# Side-chain swaps in a minibinder against SsrA-binding protein

The target was SsrA-binding protein.

Target sequence: MAKKKDSNALAQNRKASFDYAIEDTIEAGMVLTGTEIKSVRQSKINIADAYVRFDGGEATLHNCHISPFEQGNRFNHDPLRVRKLLLHKKQINQLIGASGRDGYTIIPLKVYIKNGFAKCLLGVGKGKKKYDKREDLKKKDAKRDVDRAMRDRQKY

Starting binder sequence: MVEEYKKMLERARKELQNGGLSEEGERELNEFYDKYKSMSKKDRRELSDYIHDVVHAYATYVLNNGLPPNDLLKKLKEIMQSDDD

Co-folded model of the target and the binder:
Amino acid sequence: MAKKKDSNALAQNRKASFDYAIEDTIEAGMVLTGTEIKSVRQSKINIADAYVRFDGGEATLHNCHISPFEQGNRFNHDPLRVRKLLLHKKQINQLIGASGRDGYTIIPLKVYIKNGFAKCLLGVGKGKKKYDKREDLKKKDAKRDVDRAMRDRQKY
Amino acid sequence: MVEEYKKMLERARKELQNGGLSEEGERELNEFYDKYKSMSKKDRRELSDYIHDVVHAYATYVLNNGLPPNDLLKKLKEIMQSDDD
């Protein structure tokens, strides 16, 4: 049986791991129309610029582009419709608290289907460009230097 | 008792995902709502994910069918979002 893994993601924010250190993840339900669900199953969804807002104890997903479904005539959706995210109250409070910390934001990481439901995995991430990018580059450079030195020894 | 509620919530979820809630499913969910506040905090925690799935399926069904205002969905959202005081 297939496991719930990245290979099942219908949308993925690949840039997120480059731009953010993801410290925690929370799965949210996505409430979609029938034409939206059909387009998502065809992987016609883009979350690269999507963001989450919290209003009145509810979470919403903005700037999530879901292409119109080709056979959805006049009942098709607005590609950039604001979508409701279903979370428990404790999860909403956790995300609001986390997003209030300096350098932290809530990032939509991936979208997938689980038990017939569209789900969006949300990440609590700290931006790397401000603080950690130089340190990450140092770690990568050190690893490359070691790998190169080992190859040079084996040449002998 | 808790296992009985879990099975009922799974049936309701499946009905909603497969074309809509039966009359019996609707009655069972209303009865569940009426009893929810009297449940122990432990039992409510055990049911939390099952309630979330029903709300998700119900919200999707209502949206896709253009249904009129739905009091039962509002009730279920209320308990999904209630505090664990």

Nothing was measured experimentally; all structures and binding effects are computed predictions.

## R45->M/A57->P

Both swaps fell in binder helix 3, where R45 lay near the like-charged target K90 and A57 rested against target F117. The model suggested that the pair left affinity lower than that of the starting design. No reliable binding pose emerged. Proline probably disrupted the helix, although its effect was not separated from that of M45.

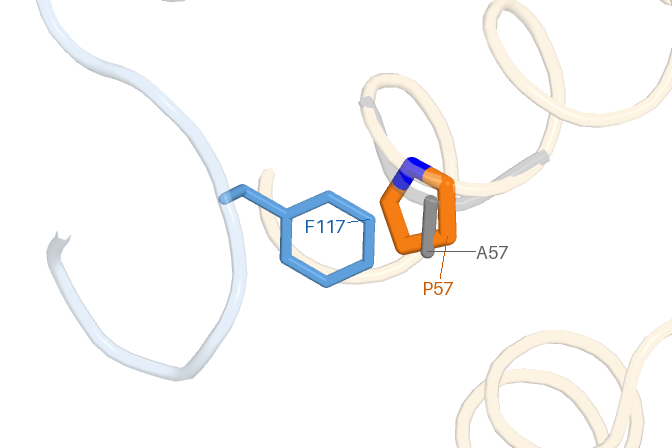
Binder swap A57->P beside target F117, with the old side chain in gray, the new one in orange and the target in blue. Each close-up shows one of several predicted models, with close polar atoms joined by dashes; the description keeps to bonds found in a majority of the models.

## D53->M/K77->I

Binder D53, in helix 3, touched target F117 and formed a salt bridge with target K119, while K77, in helix 4, sat near target K84. Computed against the starting design, the outcome was negative for binding. The mutant could not be placed with confidence. Losing the salt bridge may have outweighed any relief of repulsion between the lysines.

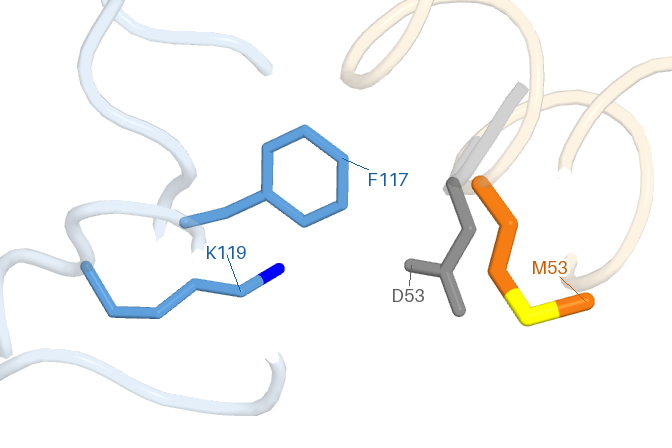
Binder swap D53->M with target F117 and K119.

## H52->Y/P69->E

Binder H52, in helix 3, lay against target L86, L87 and H88 and hydrogen-bonded to the L86 backbone. Loop residue P69 had no steady target contact. With these swaps, the binder was predicted to bind far more tightly, and the mutant became the current lead.

Y52 kept the histidine's contacts and added a hydrogen bond to the backbone of target G29, plausibly through the longer reach of its hydroxyl. E69 formed a salt bridge with target K84. Either or both could account for the gain.

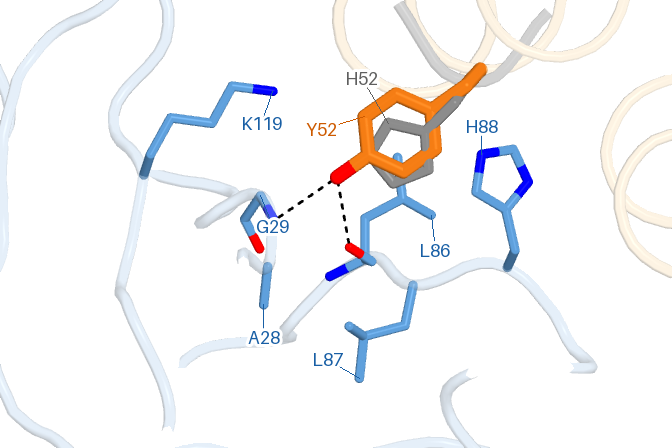
Binder swap H52->Y with target G29, L86, L87 and H88.

## A59->M/M80->V

Binder A59, in helix 3, touched target V31, and M80, in helix 4, touched target L86. Predicted affinity improved, and both swaps were carried forward.

M59 reached target K84 as well as V31, and V80 made a backbone-to-backbone hydrogen bond with target K89. Binder K77 also gained a salt bridge with target E58. Methionine may have filled space that alanine left open, while the smaller valine may have let helix 4 settle differently.

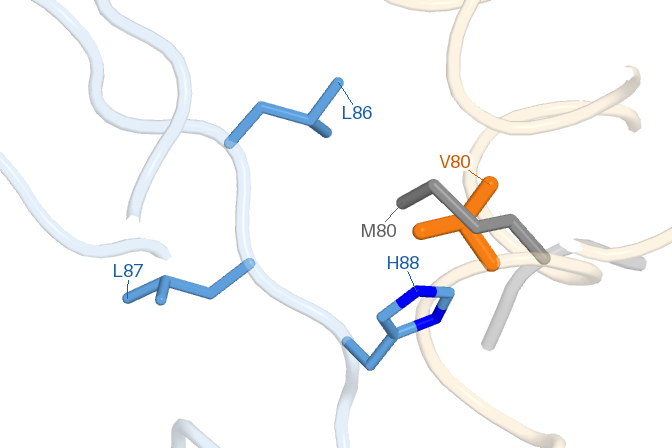
Binder swap M80->V with target L86, L87 and H88.

## H56->W/K77->D

Binder H56, in helix 3, nestled among target G29, M30, L86 and F117 and hydrogen-bonded to the M30 backbone. K77 paired with target E58 while lying near target K84. The prediction marked this mutant as a heavy loser for binding, with no dependable pose. Tryptophan may have been too bulky for the site, and aspartate may have repelled target E58.

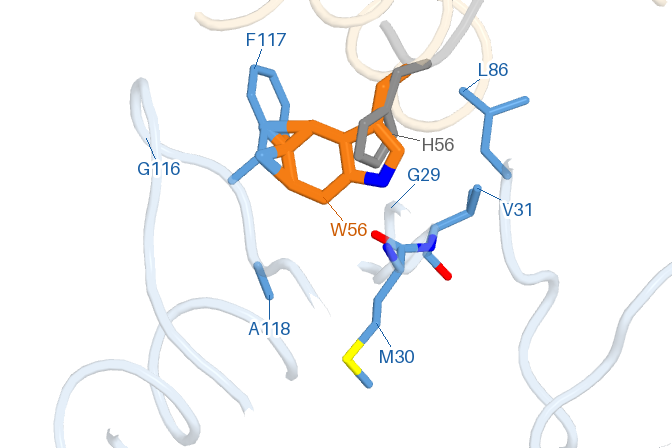
Binder swap H56->W with target G29, M30, L86 and F117.

## H56->M

This swap alone replaced the histidine that lay between target G29, M30, L86 and F117. The model suggested that it left affinity higher than before, and M56 joined the current lead.

Methionine gave up the contact and hydrogen bond with target M30, kept the other neighbours and added target V31. Elsewhere, binder V80 gained contact with target L86 and binder D84 formed a salt bridge with target K89, while binder R13 left target F117. A flexible, nonpolar chain seemed to suit this largely hydrophobic site better than a polar ring.

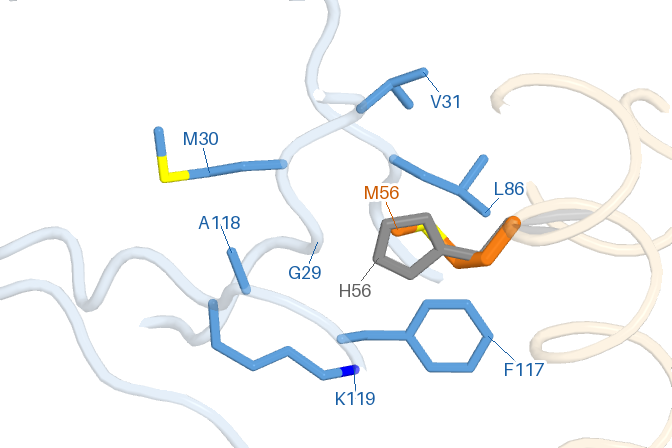
Binder swap H56->M with target G29, M30, V31, L86 and F117.

## Y52->A/L63->F

Binder Y52 bridged the backbones of target G29 and L86, and L63, further along helix 3, touched target V31, L32, T33 and R81. Computed against the current lead, the outcome was strongly negative for binding, and no trustworthy complex formed. Alanine could not supply tyrosine's ring or hydrogen bonds, and phenylalanine may have crowded the target loop.

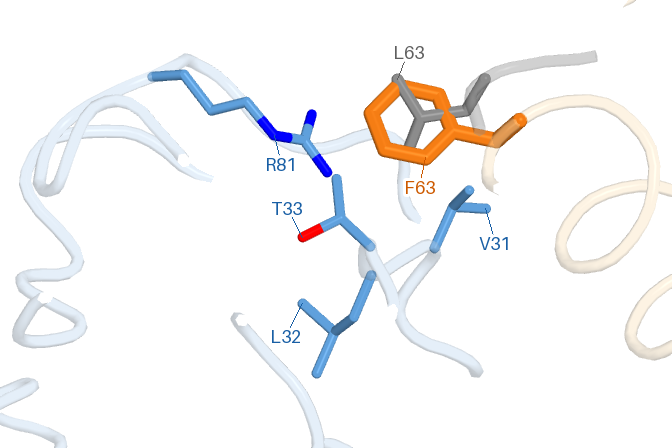
Binder swap L63->F with target V31, L32, T33 and R81.

## D53->L/V55->W

In helix 3, binder D53 leaned on target F117 and V55 on target L86. With these swaps, the modelled binder appeared to bind less tightly. L53 and W55 kept the same partners, so the added hydrophobic bulk reached nothing new. Contacts shifted elsewhere, including the loss of that between binder M56 and target V31, but none clearly explained the decline.

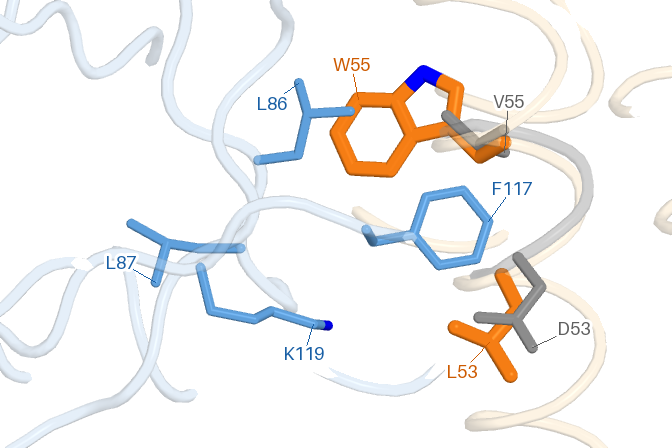
Binder swaps D53->L/V55->W with target L86, L87, F117 and K119.

## Y52->I/Q81->L

Binder Y52 hydrogen-bonded to target G29 and L86, and Q81, in helix 4, rested on target L86 and I92. Predicted affinity worsened. I52 still lay against target L86, L87 and H88 but made neither hydrogen bond, and L81 only grazed the target. The missing backbone bonds were a likely cause.

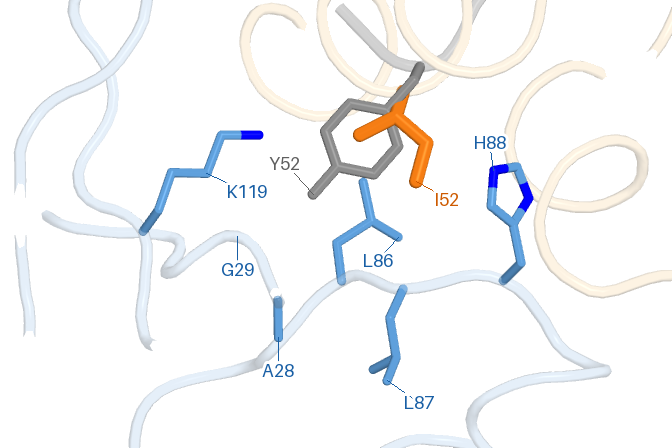
Binder swap Y52->I with target G29, L86, L87 and H88.

## Y52->P/Q81->K

The same binder positions changed again, removing the tyrosine from target G29 and L86 and the glutamine from target L86 and I92. This mutant was a predicted loser by a wide margin, and its placement was uncertain. Proline probably distorted helix 3 besides removing tyrosine's contacts, and the new lysine may have been unwelcome near target K89.

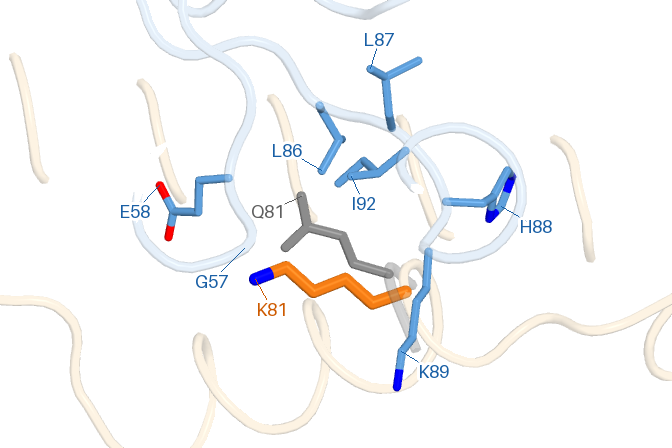
Binder swap Q81->K with target E58, L86, K89 and I92.

## S48->H/M56->H

Binder S48, in helix 3, only brushed target H88, whereas M56 contacted target G29, V31, L86 and F117. The model suggested that the swaps left affinity lower than that of the current lead.

H48 settled against target H88, and H56 recovered its hydrogen bond to target M30 but did not reach V31. Since methionine had already outperformed histidine as a single swap, the reversal at 56 probably contributed.

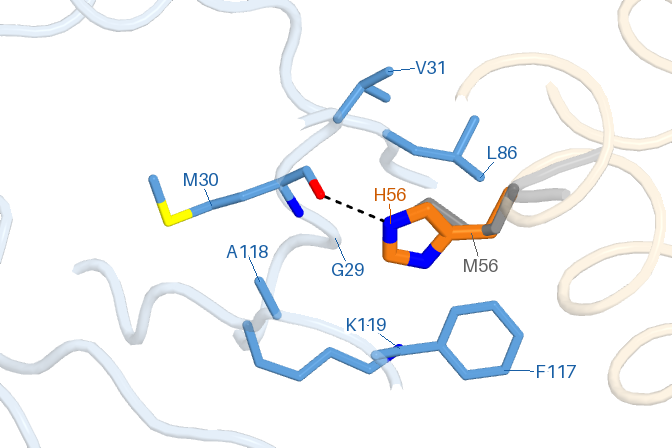
Binder swap M56->H with target G29, M30, V31, L86 and F117.

## S48->T/M56->V

These swaps again replaced binder S48, at the edge of target H88, and M56, amid target G29, V31, L86 and F117. Computed against the current lead, the result was sharply negative for binding. T48 made contact with target H88, but V56 retained only target L86 and F117. Valine was probably too short to span the site, and both new residues were beta-branched, a shape that helices tend to disfavor.

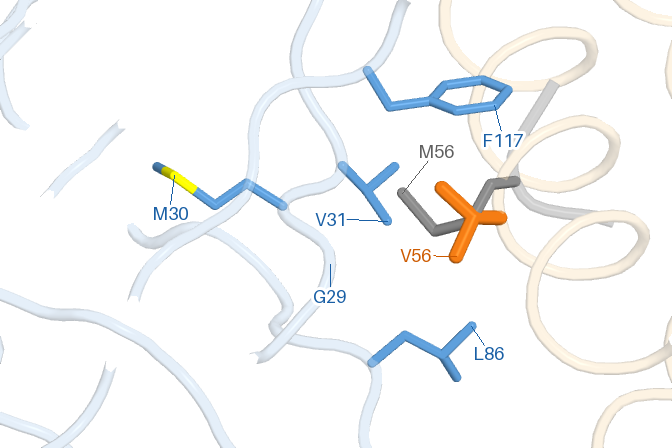
Binder swap M56->V with target G29, V31, L86 and F117.

## Q17->I/T60->I

Binder Q17, in helix 1, scarcely reached target F117, and T60, in helix 3, skimmed target V31 and L32. With both isoleucines, the binder was predicted to bind more tightly, and this mutant became the current lead.

I60 fitted against target V31 and F117, whereas I17 made no lasting contact. Binder R13 returned to target F117, and both R13 and D53 gained hydrogen bonds to target N115. Better nonpolar packing at 60 was the more direct explanation, though neither swap was tested alone.

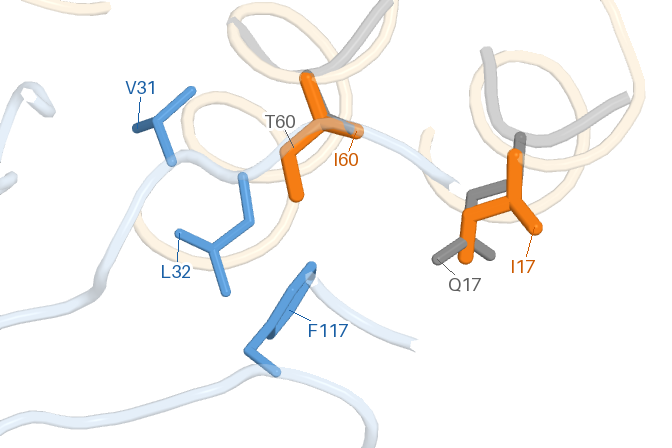
Binder swaps Q17->I/T60->I with target V31, L32 and F117.

## Y52->Q/M59->L

Binder Y52 lay along target L86, L87 and H88 and reached G29, while M59 spanned target V31, K84 and L86. Predicted affinity worsened greatly. Q52 touched only target L86, without the backbone hydrogen bonds, and L59 touched only target V31. Binder Q81 also lost its hold on target L86 and I92. Both replacements apparently covered too little of the surface.

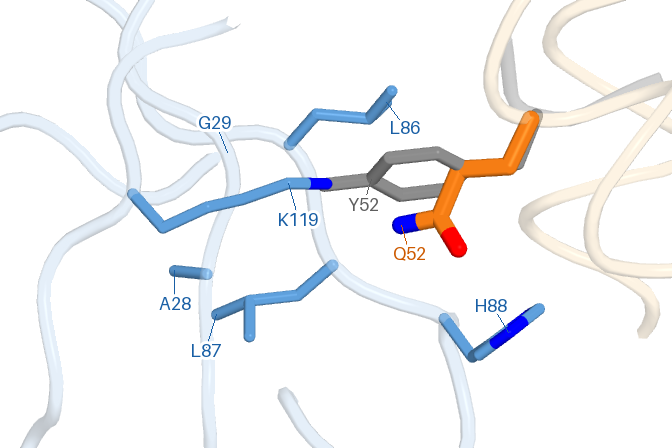
Binder swap Y52->Q with target G29, L86, L87 and H88.

## Y52->L/E69->K

Binder Y52 supplied hydrogen bonds to target G29 and L86, and E69 a salt bridge to target K84. The calculation rated this mutant a major loser for binding. L52 stayed against target L86, L87 and H88 without the hydrogen bonds, and K69 had no stable contact. Losing both polar anchors probably explained the drop, with the new lysine perhaps also repelled by target K84.

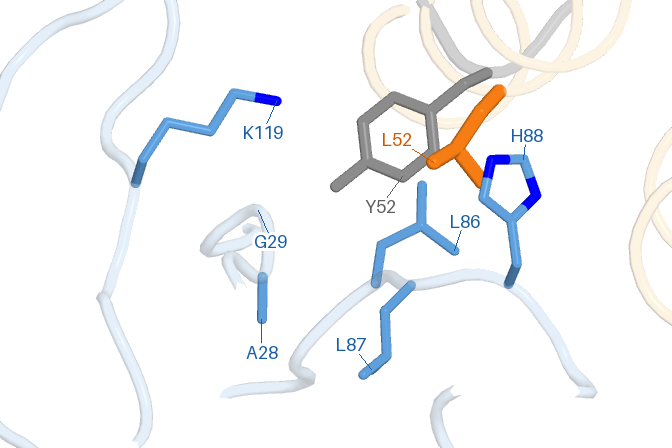
Binder swap Y52->L with target G29, L86, L87 and H88.

## Q81->L

Binder Q81, which rested on target L86 and I92, was changed alone. The model suggested that the swap left affinity about where it was, and the current lead was kept. L81 made only glancing contacts, while binder V80 gained one with target H88. This tolerance suggested that the earlier decline with Y52->I/Q81->L came mainly from losing tyrosine.

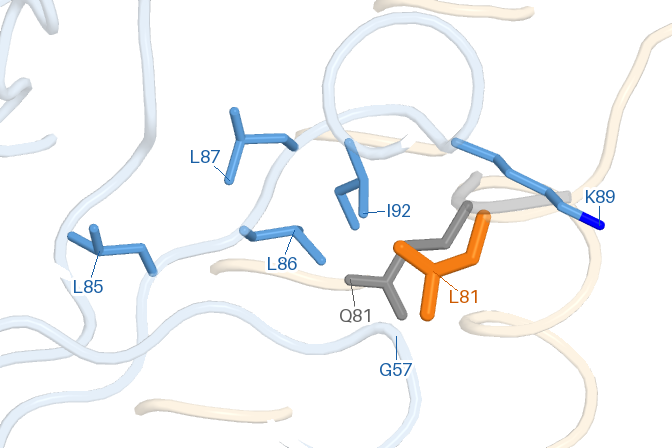
Binder swap Q81->L with target L86, L87, K89 and I92.

## D49->H/D53->L

In helix 3, binder D49 lightly touched target H88, and D53 hydrogen-bonded to target N115 and lay against F117. Computed against the current lead, the outcome was strongly negative for binding.

H49 merely grazed target N115, and L53 kept the F117 contact but lost the hydrogen bond. Binder R13, Y52 and Q81 also lost contact with target F117, L87 and I92, respectively. Position 53 may favor a polar residue, although H49 could share the blame.

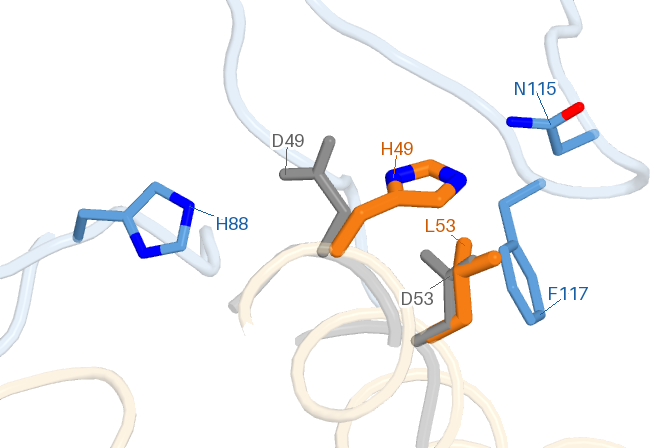
Binder swaps D49->H/D53->L with target H88, N115 and F117.

## The final design and what the predictions favored

The best design was the lead established by Q17->I/T60->I. It carried Q17->I/H52->Y/H56->M/A59->M/T60->I/P69->E/M80->V, had a confidently modelled interface and was predicted to bind far better than the start.

Final binder sequence: MVEEYKKMLERARKELINGGLSEEGERELNEFYDKYKSMSKKDRRELSDYIYDVVMAYMIYVLNNGLPENDLLKKLKEIVQSDDD

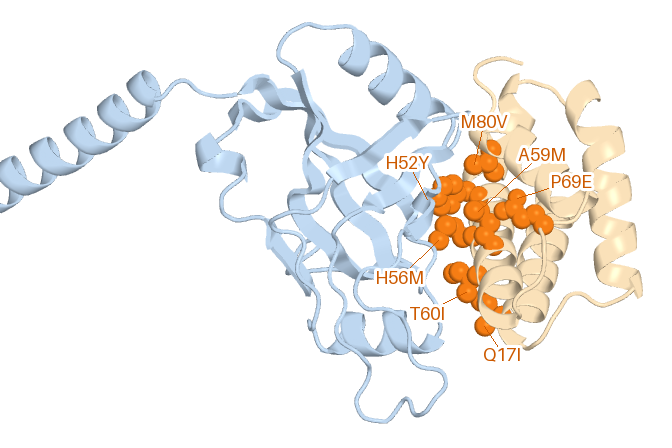
The final complex, with the target in pale blue, the binder in pale orange and the side chains that differ from the start as orange spheres.

The predictions favored a binder whose helix 3 laid nonpolar side chains across target V31, L86 and F117. Methionine at binder position 56 had the most direct support, having improved predicted binding on its own. M59 and I60, each introduced alongside another swap, extended that surface together with the original V55 and L63.

Around this patch, the favored designs made specific polar contacts. Binder Y52 hydrogen-bonded to the backbones of target G29 and L86, D53 bonded to target N115, and acidic E69 paired with target K84. In helix 4, V80 met target L86 and the K89 backbone, while position 81 tolerated either glutamine or leucine.

Every mutant that replaced binder Y52 or D53 was predicted to bind less well, although each carried a second swap. With the same caveat, the predictions argued against proline in helix 3, a positive charge at 69, and either bulky tryptophan or short valine at 56.